Engineer: The target is a BTB domain-containing protein from Suillus subaureus, with this sequence: MSKATRHSVYYFHTSSHILQQVENILYKLCSLILSSASNVFHDMFAATQNSGQMELDSMSDDKPIHLKGISQDAFELFLELTFGRMHAGSYTLNELTKFLHFCNMYQCCYA

The starting design is a 65-residue minibinder: SGIRRLKRMIRVVHRAIREIFGADDPRALRFRRLYRPFMRARTPRDVMRRARDLERLAEELERAQ

Predicted complex (target, then binder):
């Protein structure tokens, strides 16, 4: 089994941040930022908090929250726009389509 | 909030579509025709419905290439 690789930018070394895995890439991000941008993340992280603090499944590289049905490209574009970082290069139609799919799947109009 | 954030993100998508095809290209004009009612939508239900329309059109445009 191959281990997932930490993202070089979107892996913040803050102990309270939540680990997510998309494809084979690990992200470590502030849950409040994600939940404010997406109703699905909001509900997901609320459920994790309600399960208690005895074992936080999303706090180690070995137990990330797996985000299914989306591509790394779409998730990274979502992060770039959420953090106010504009992509310097041009976008492809494929990337934009995957991003629109992500927005619909994760209900990015409410948190 | 979420609606305003999503509209900001979709504005970037619209600009990128115009850059890919050219603003006067029929494909970009089709996207703009759905983009305008999306930007006018004010409820979560309407916003997400219009966002699905944009996704479906983008998928169609991708398949046609």
């Amino acid at each position: 089994m191959s281990k997932a690789t930490r993202h070089s930018v979107y892996y913040f070394h803050t102990s309270s941040h939540i680990l997510q895995q998309v494809e084979n890439i690990l992200y470590k991000l502030c849950s409040l930022i994600l939940s404010s941008a997406s109703n699905v993340f909001h509900d997901m992280f609320a459920a994790t908090q309600n399960s208690g603090q005895m074992e936080l499944d999303s706090m180690s590289d070995d137990k990330p929250i797996h985000l299914k049905g989306i591509s790394q490209d779409a998730f990274e574009l979502f992060l770039e726009l959420t953090f106010g970082r504009m992509h310097a290069g041009s976008y492809t139609l494929n990337e934009l389509t995957k991003f629109l799919h992500f927005c619909n799947m994760y209900q990015c109009c409410y948190a | 909030s979420g609606i305003r954030r999503l509209k900001r993100m979709i504005r970037v998508v619209h600009r990128a579509i115009r850059e890919i095809f050219g603003a006067d290209d029929p494909r970009a004009l089709r996207f703009r025709r759905l983009y305008r009612p999306f930007m006018r939508a004010r409820t979560p239900r309407d916003v997400m419905r219009r966002a699905r329309d944009l996704e479906r059109l983008a998928e169609e445009l991708e398949r046609a290439q």

How does it sit?

Analyst: All structures and binding effects here are computed, not measured. The binder leans on the target with its first and third helices. Helix 1 lays Leu6, Met9, Val13, Ala16 and Ile17 along a largely hydrophobic surface that includes the target's Leu81, Leu96, Phe99, Leu100 and Cys103. Helix 3 runs alongside, with Met48 near the target's Cys109 and with Glu55 and Glu62 forming hydrogen bonds. Each variant is compared with the baseline, meaning the best design so far.

Engineer: Verdict on Glu55Leu in the binder?

Analyst: Predicted to be strongly detrimental. Glu55, on helix 3, rests against the target's Leu100 and His101 and hydrogen-bonds to His101 and Asn104. Leucine's side chain cannot form those bonds, which may be why the variant finds no reliable binding position.

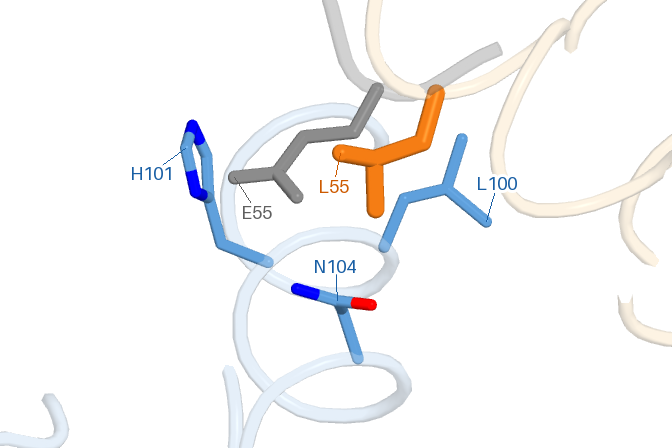
Glu55Leu beside Leu100, His101 and Asn104, with the old side chain gray, the new one orange and target residues blue. Only one of the repeated predictions is pictured each time, with dashes for its possible hydrogen bonds; the discussion ignores those that don't recur across predictions.

Engineer: Is Ile3Val a favourable change?

Analyst: Neither favourable nor harmful, as modelled. Ile3, at the start of helix 1, lies against the target's Cys109 and shares a backbone hydrogen bond with it. The shorter valine only grazes that cysteine, so the closer contact seems to add little. Ile3 stays.

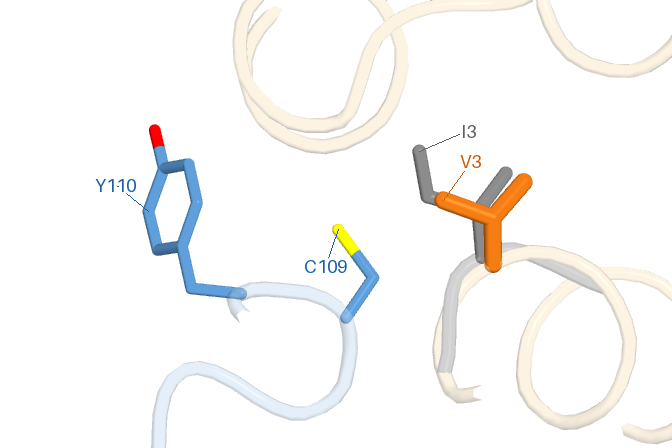
Ile3Val with the target's Cys109 and Tyr110.

Engineer: Claim: the Ala58Glu variant and the baseline bind about equally. True or false?

Analyst: False; the variant is predicted to bind far worse. Ala58, on helix 3, sits against the target's Thr97, and with glutamate there the complex has no dependable arrangement. A long, charged side chain probably cannot fit where a methyl group does.

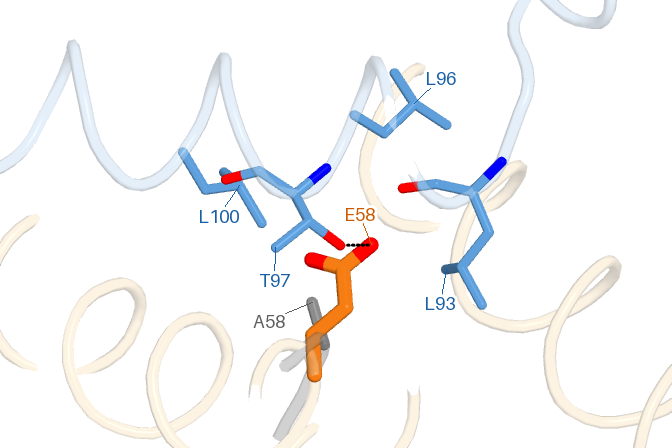
Ala58Glu with the target's Leu93, Leu96, Thr97 and Leu100.

Engineer: Does Val13Glu improve binding over the baseline?

Analyst: No, predicted binding declines sharply. Val13, in the middle of helix 1, nestles among the target's Leu96, Phe99 and Leu100. The variant cannot be placed with confidence, plausibly because burying a carboxylate among those oily side chains strips it of water and offers no polar partner in return.

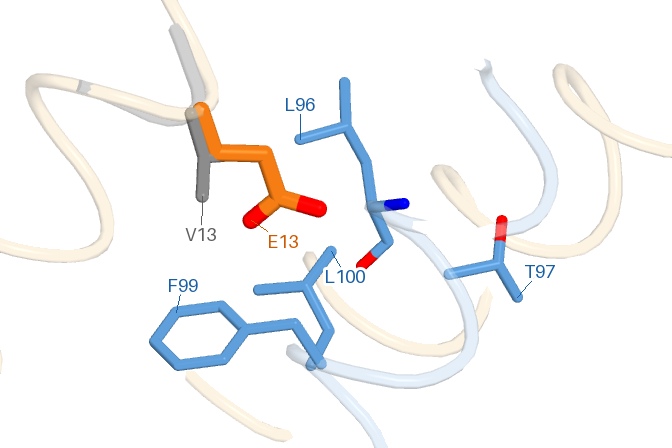
Val13Glu, laid onto the earlier design's pose, with the target's Leu96, Thr97, Phe99 and Leu100.

Engineer: Verdict on Glu55Pro?

Analyst: Heavily detrimental in the prediction, with no trustworthy placement on the target. Like leucine, proline gives up the glutamate's hydrogen bonds to the target's His101 and Asn104. It also lacks a backbone NH, so it may distort helix 3 as well.

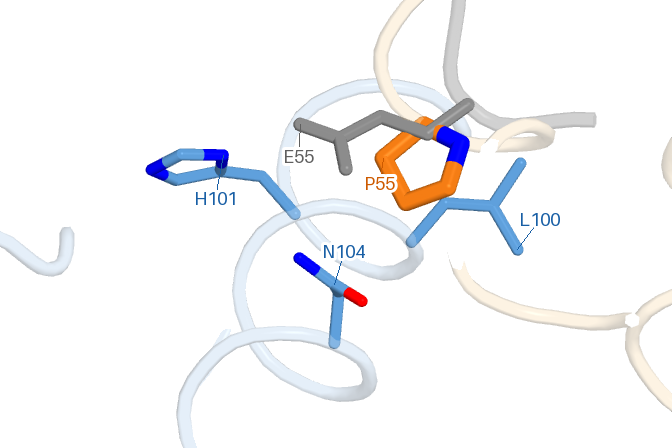
Glu55Pro with the target's Leu100, His101 and Asn104.

Engineer: Would Leu6Lys be favourable?

Analyst: No, it is expected to be unfavourable. Leu6, on helix 1, fits against the target's Cys103, Cys108 and Cys109. Lysine trades those contacts for a hydrogen bond to the target's Asn104. Elsewhere, the binder's Val13, Ala16 and Pro44 lose touch with the target's Leu96, Tyr91 and Tyr110, respectively. The new bond apparently does not repay the lost nonpolar packing.

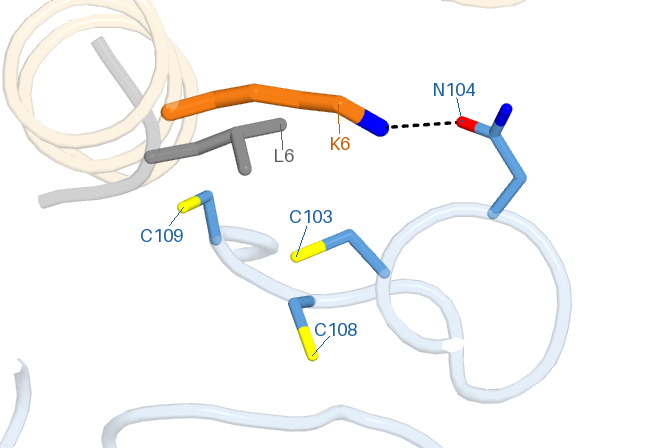
Leu6Lys with the target's Cys103, Asn104, Cys108 and Cys109.

Engineer: True or false: Glu55Met binds about as well as the baseline.

Analyst: False; its computed binding is far worse, and its position on the target is uncertain. Methionine has much of glutamate's reach and suits a helix, but cannot replace its hydrogen bonds. Together with the leucine and proline results, this suggests that the polar end of Glu55 is what matters.

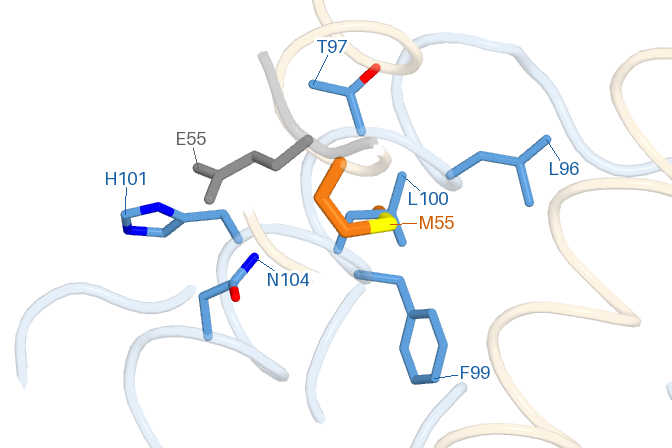
Glu55Met, laid onto the earlier design's pose, with the target's Leu96, Thr97, Phe99, Leu100, His101 and Asn104.

Engineer: Against the baseline, has binding improved with Ala16Ile?

Analyst: No, modelled binding has declined. Ala16, on helix 1, touches the target's Tyr91 and Leu96, and isoleucine does too. But along the same helix, Met9, Val12 and Ile20 come away from the target's Phe78, Leu81 and Thr82's more distant counterpart Thr92, respectively. The branched side chain may act as a wedge, holding the helix slightly off the surface.

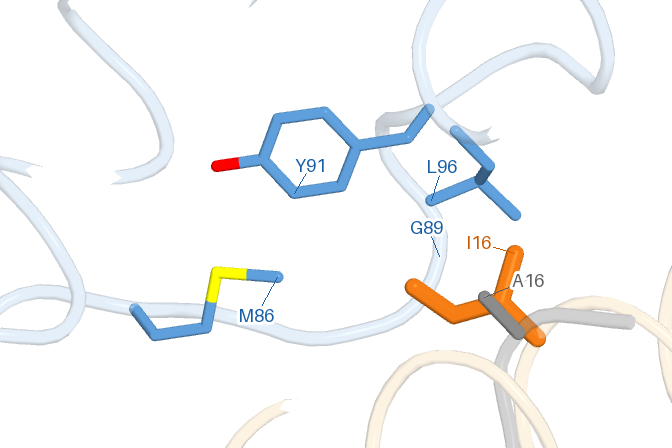
Ala16Ile with the target's Met86, Gly89, Tyr91 and Leu96.

Engineer: Verdict on Ala51Pro?

Analyst: Predicted to be very detrimental. Ala51 only brushes the target's Asn104, and the proline variant has no convincing bound position. With so little direct contact to lose, a likely cause is poor local fit, including a kink in helix 3 between the binder's Met48 and Glu55.

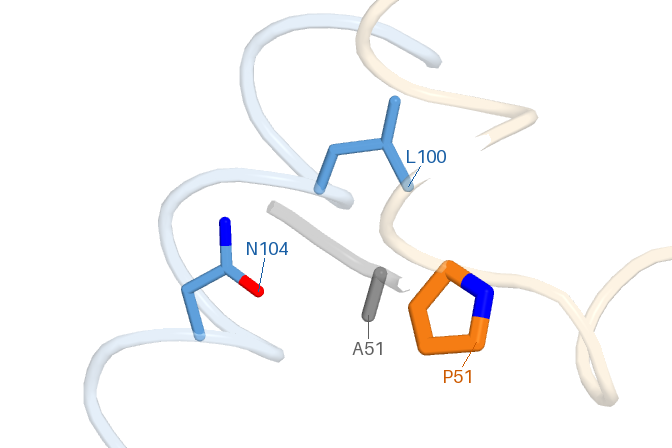
Ala51Pro with the target's Leu100 and Asn104.

Engineer: Is Leu6Phe favourable for binding?

Analyst: Yes, favourable in the prediction. Phenylalanine keeps leucine's partners, the target's Cys103, Cys108 and Cys109, and at the binder's far end Gln65 gains contact with the target's Leu93. The broad ring may cover the cysteines more fully, and aromatic rings generally pair well with sulfur. This variant becomes the baseline.

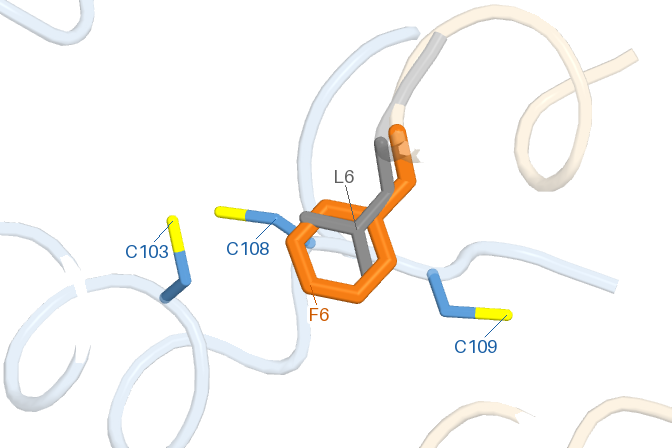
Leu6Phe with the target's Cys103, Cys108 and Cys109.

Engineer: Claim: Arg52Gln and this baseline bind about equally. True or false?

Analyst: True, about equally by computation. Arginine and glutamine both just skim the target's Asn104 from helix 3, so the positive charge seems dispensable. The binder's Gln65 slips off the target's Leu93 at no evident cost. Arg52 is kept.

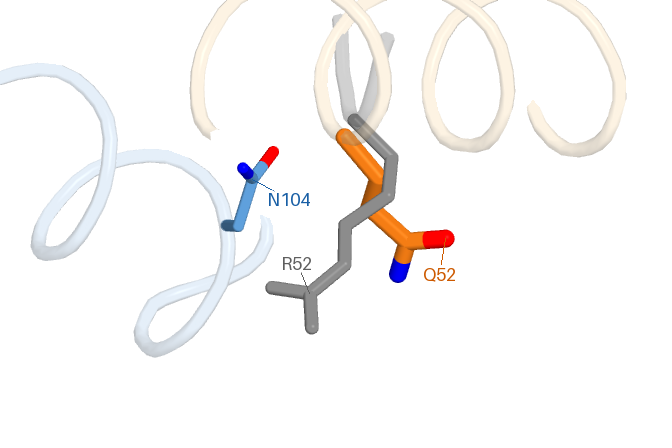
Arg52Gln with the target's Asn104.

Engineer: Does the Ala51Asn version bind better than the baseline?

Analyst: No, expected binding falls steeply. Where alanine grazes the target's Asn104, asparagine also brushes Cys103, Gln107 and Cys108, and the binder shifts. Its Arg5 leaves the target's Ser36 and Ala37 for Tyr110, and its Phe6 loses Cys103. New contacts from the binder's Val12 and Phe21 to the target's Ala88 and Leu93 do not compensate. Taken with proline, this suggests a spot best suited to a small, helix-friendly residue.

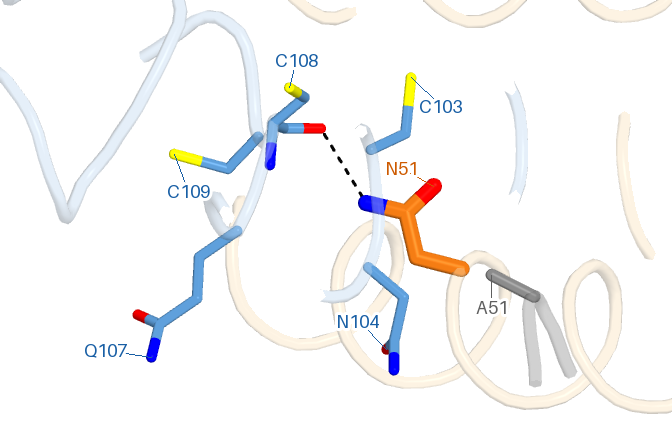
Ala51Asn with the target's Cys103, Asn104, Gln107, Cys108 and Cys109.

Engineer: Verdict on Phe38Val?

Analyst: Beneficial, as predicted. Position 38 is on helix 2, and neither residue makes lasting contact with the target. The binder's Pro44 does gain contact with the target's Cys109. Perhaps the smaller side chain lets the helices settle differently, but the contacts do not establish a cause. The baseline now carries both Phe6 and Val38.

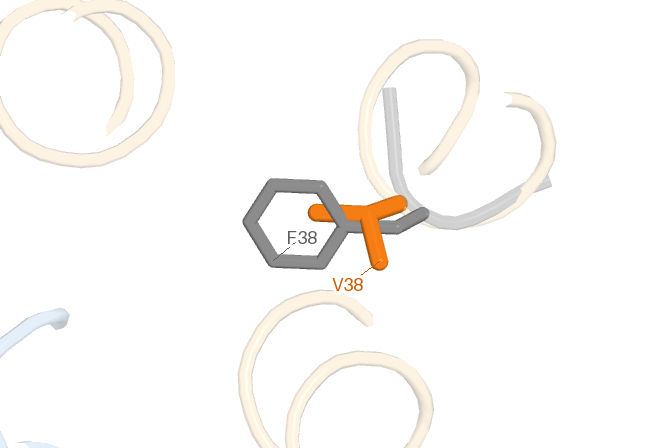
Phe38Val, with no target residue near enough to be drawn.

Engineer: Is Ile3Phe a favourable swap?

Analyst: No, it is modelled as unfavourable. Isoleucine rests on the target's Cys109, whereas the ring makes only glancing contact with Cys109 and Ala111. The binder's Arg5 gains a hydrogen bond to the target's Ser36, but its Pro44 loses Cys109. Since valine is tolerated despite light contact, the ring's bulk is the likelier problem.

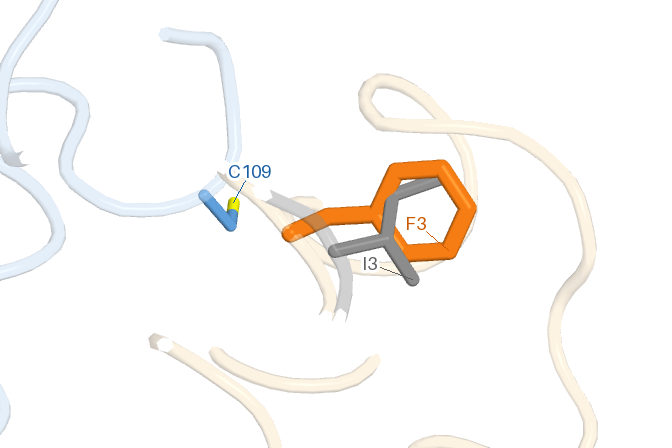
Ile3Phe with the target's Cys109.

Engineer: True or false: Phe6Met binds about the same as the baseline.

Analyst: False; the prediction is far worse. Methionine meets the same target residues, Cys103, Cys108 and Cys109. The binder's Met9 loses the target's Thr82, while its Val13 and Met48 pick up the target's Leu100 and Gln107. These changes hardly explain so large a drop. A flexible chain may simply fill the site less well than a rigid ring.

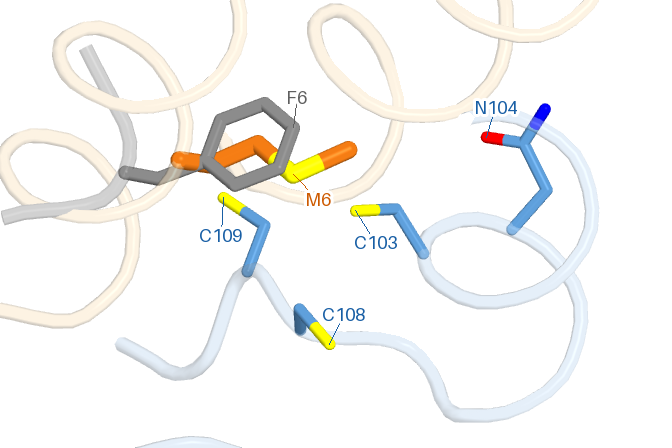
Phe6Met with the target's Cys103, Asn104, Cys108 and Cys109.

Engineer: Compared with the baseline, does Met48Leu improve binding?

Analyst: No, computed binding declines. Met48, on helix 3, spans the target's Asn104 and Cys109. Leucine keeps Asn104 but exchanges Cys109 for Tyr110, and the binder's Ile3 and Pro44 lose Cys109 too, although its Val13 gains the target's Leu100. The unbranched methionine seems to let the binder close around that cysteine.

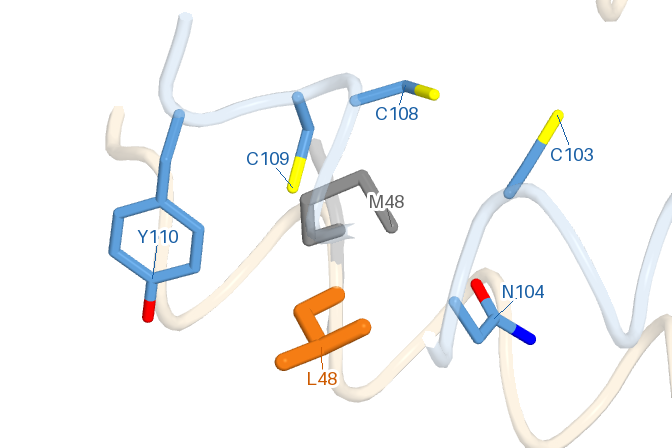
Met48Leu with the target's Cys103, Asn104, Cys108, Cys109 and Tyr110.

Engineer: Verdict on His14Phe?

Analyst: Neutral in the prediction. Although it is on helix 1, position 14 has no persistent target contact with either side chain, so the extra hydrophobicity probably goes unused. The binder's Arg5 and Gln65 lose the target's Ala37 and Leu93 without an apparent penalty. His14 remains.

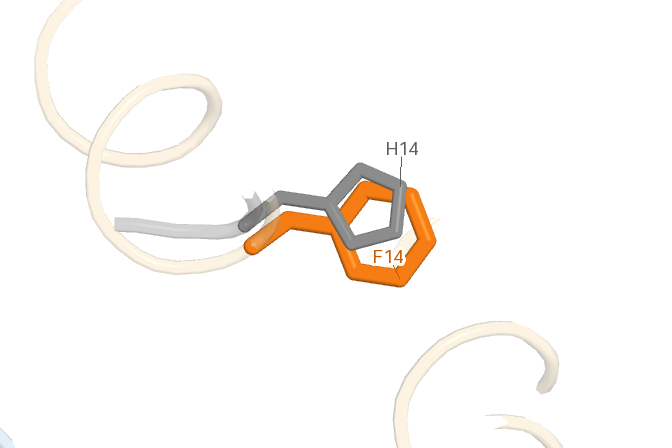
His14Phe, with no target residue near enough to be drawn.

Engineer: Which design is best overall?

Analyst: The one carrying Leu6Phe and Phe38Val. It is predicted to bind far better than the start, with a confidently modelled interface. Its sequence is: SGIRRFKRMIRVVHRAIREIFGADDPRALRFRRLYRPVMRARTPRDVMRRARDLERLAEELERAQ

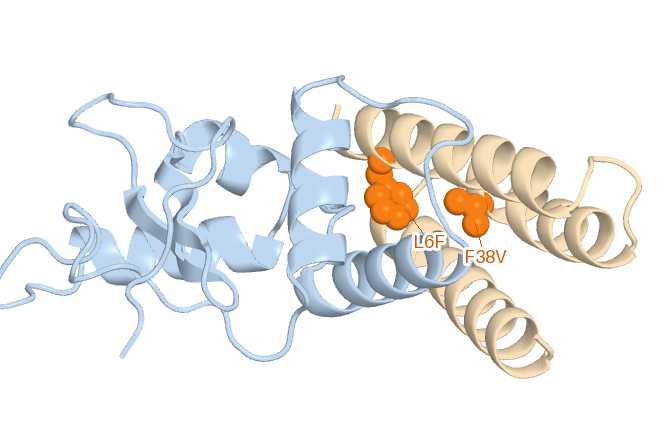
The whole final complex, with the target pale blue, the binder pale orange and the side chains that differ from the start as orange spheres.

Engineer: What does this target want from a binder?

Analyst: The predictions favour a nonpolar face on helix 1. That means an aromatic ring at binder position 6 against the target's Cys103, Cys108 and Cys109, and a hydrophobic residue such as Val13 against its Leu96 and Phe99. The binder's Met9, Val12, Ile17 and Ile20 extend this face, though no swap tests them. Around the target's Cys109, the predictions favour methionine at binder position 48 and a modest aliphatic residue at 3.

On helix 3 they favour Glu55, hydrogen-bonded to the target's His101. The binder's Glu62 also bonds to the target's Asn94, but is untested. Alanine is preferred at binder positions 16, 51 and 58, where room appears limited. Away from the interface, valine beats phenylalanine at 38, while 14 and 52 accept the swaps tried.

The predictions argue against charge at binder positions 6, 13 or 58, methionine at 6, a nonpolar residue at 55, proline within helix 3, and extra bulk at 3, 16 or 51.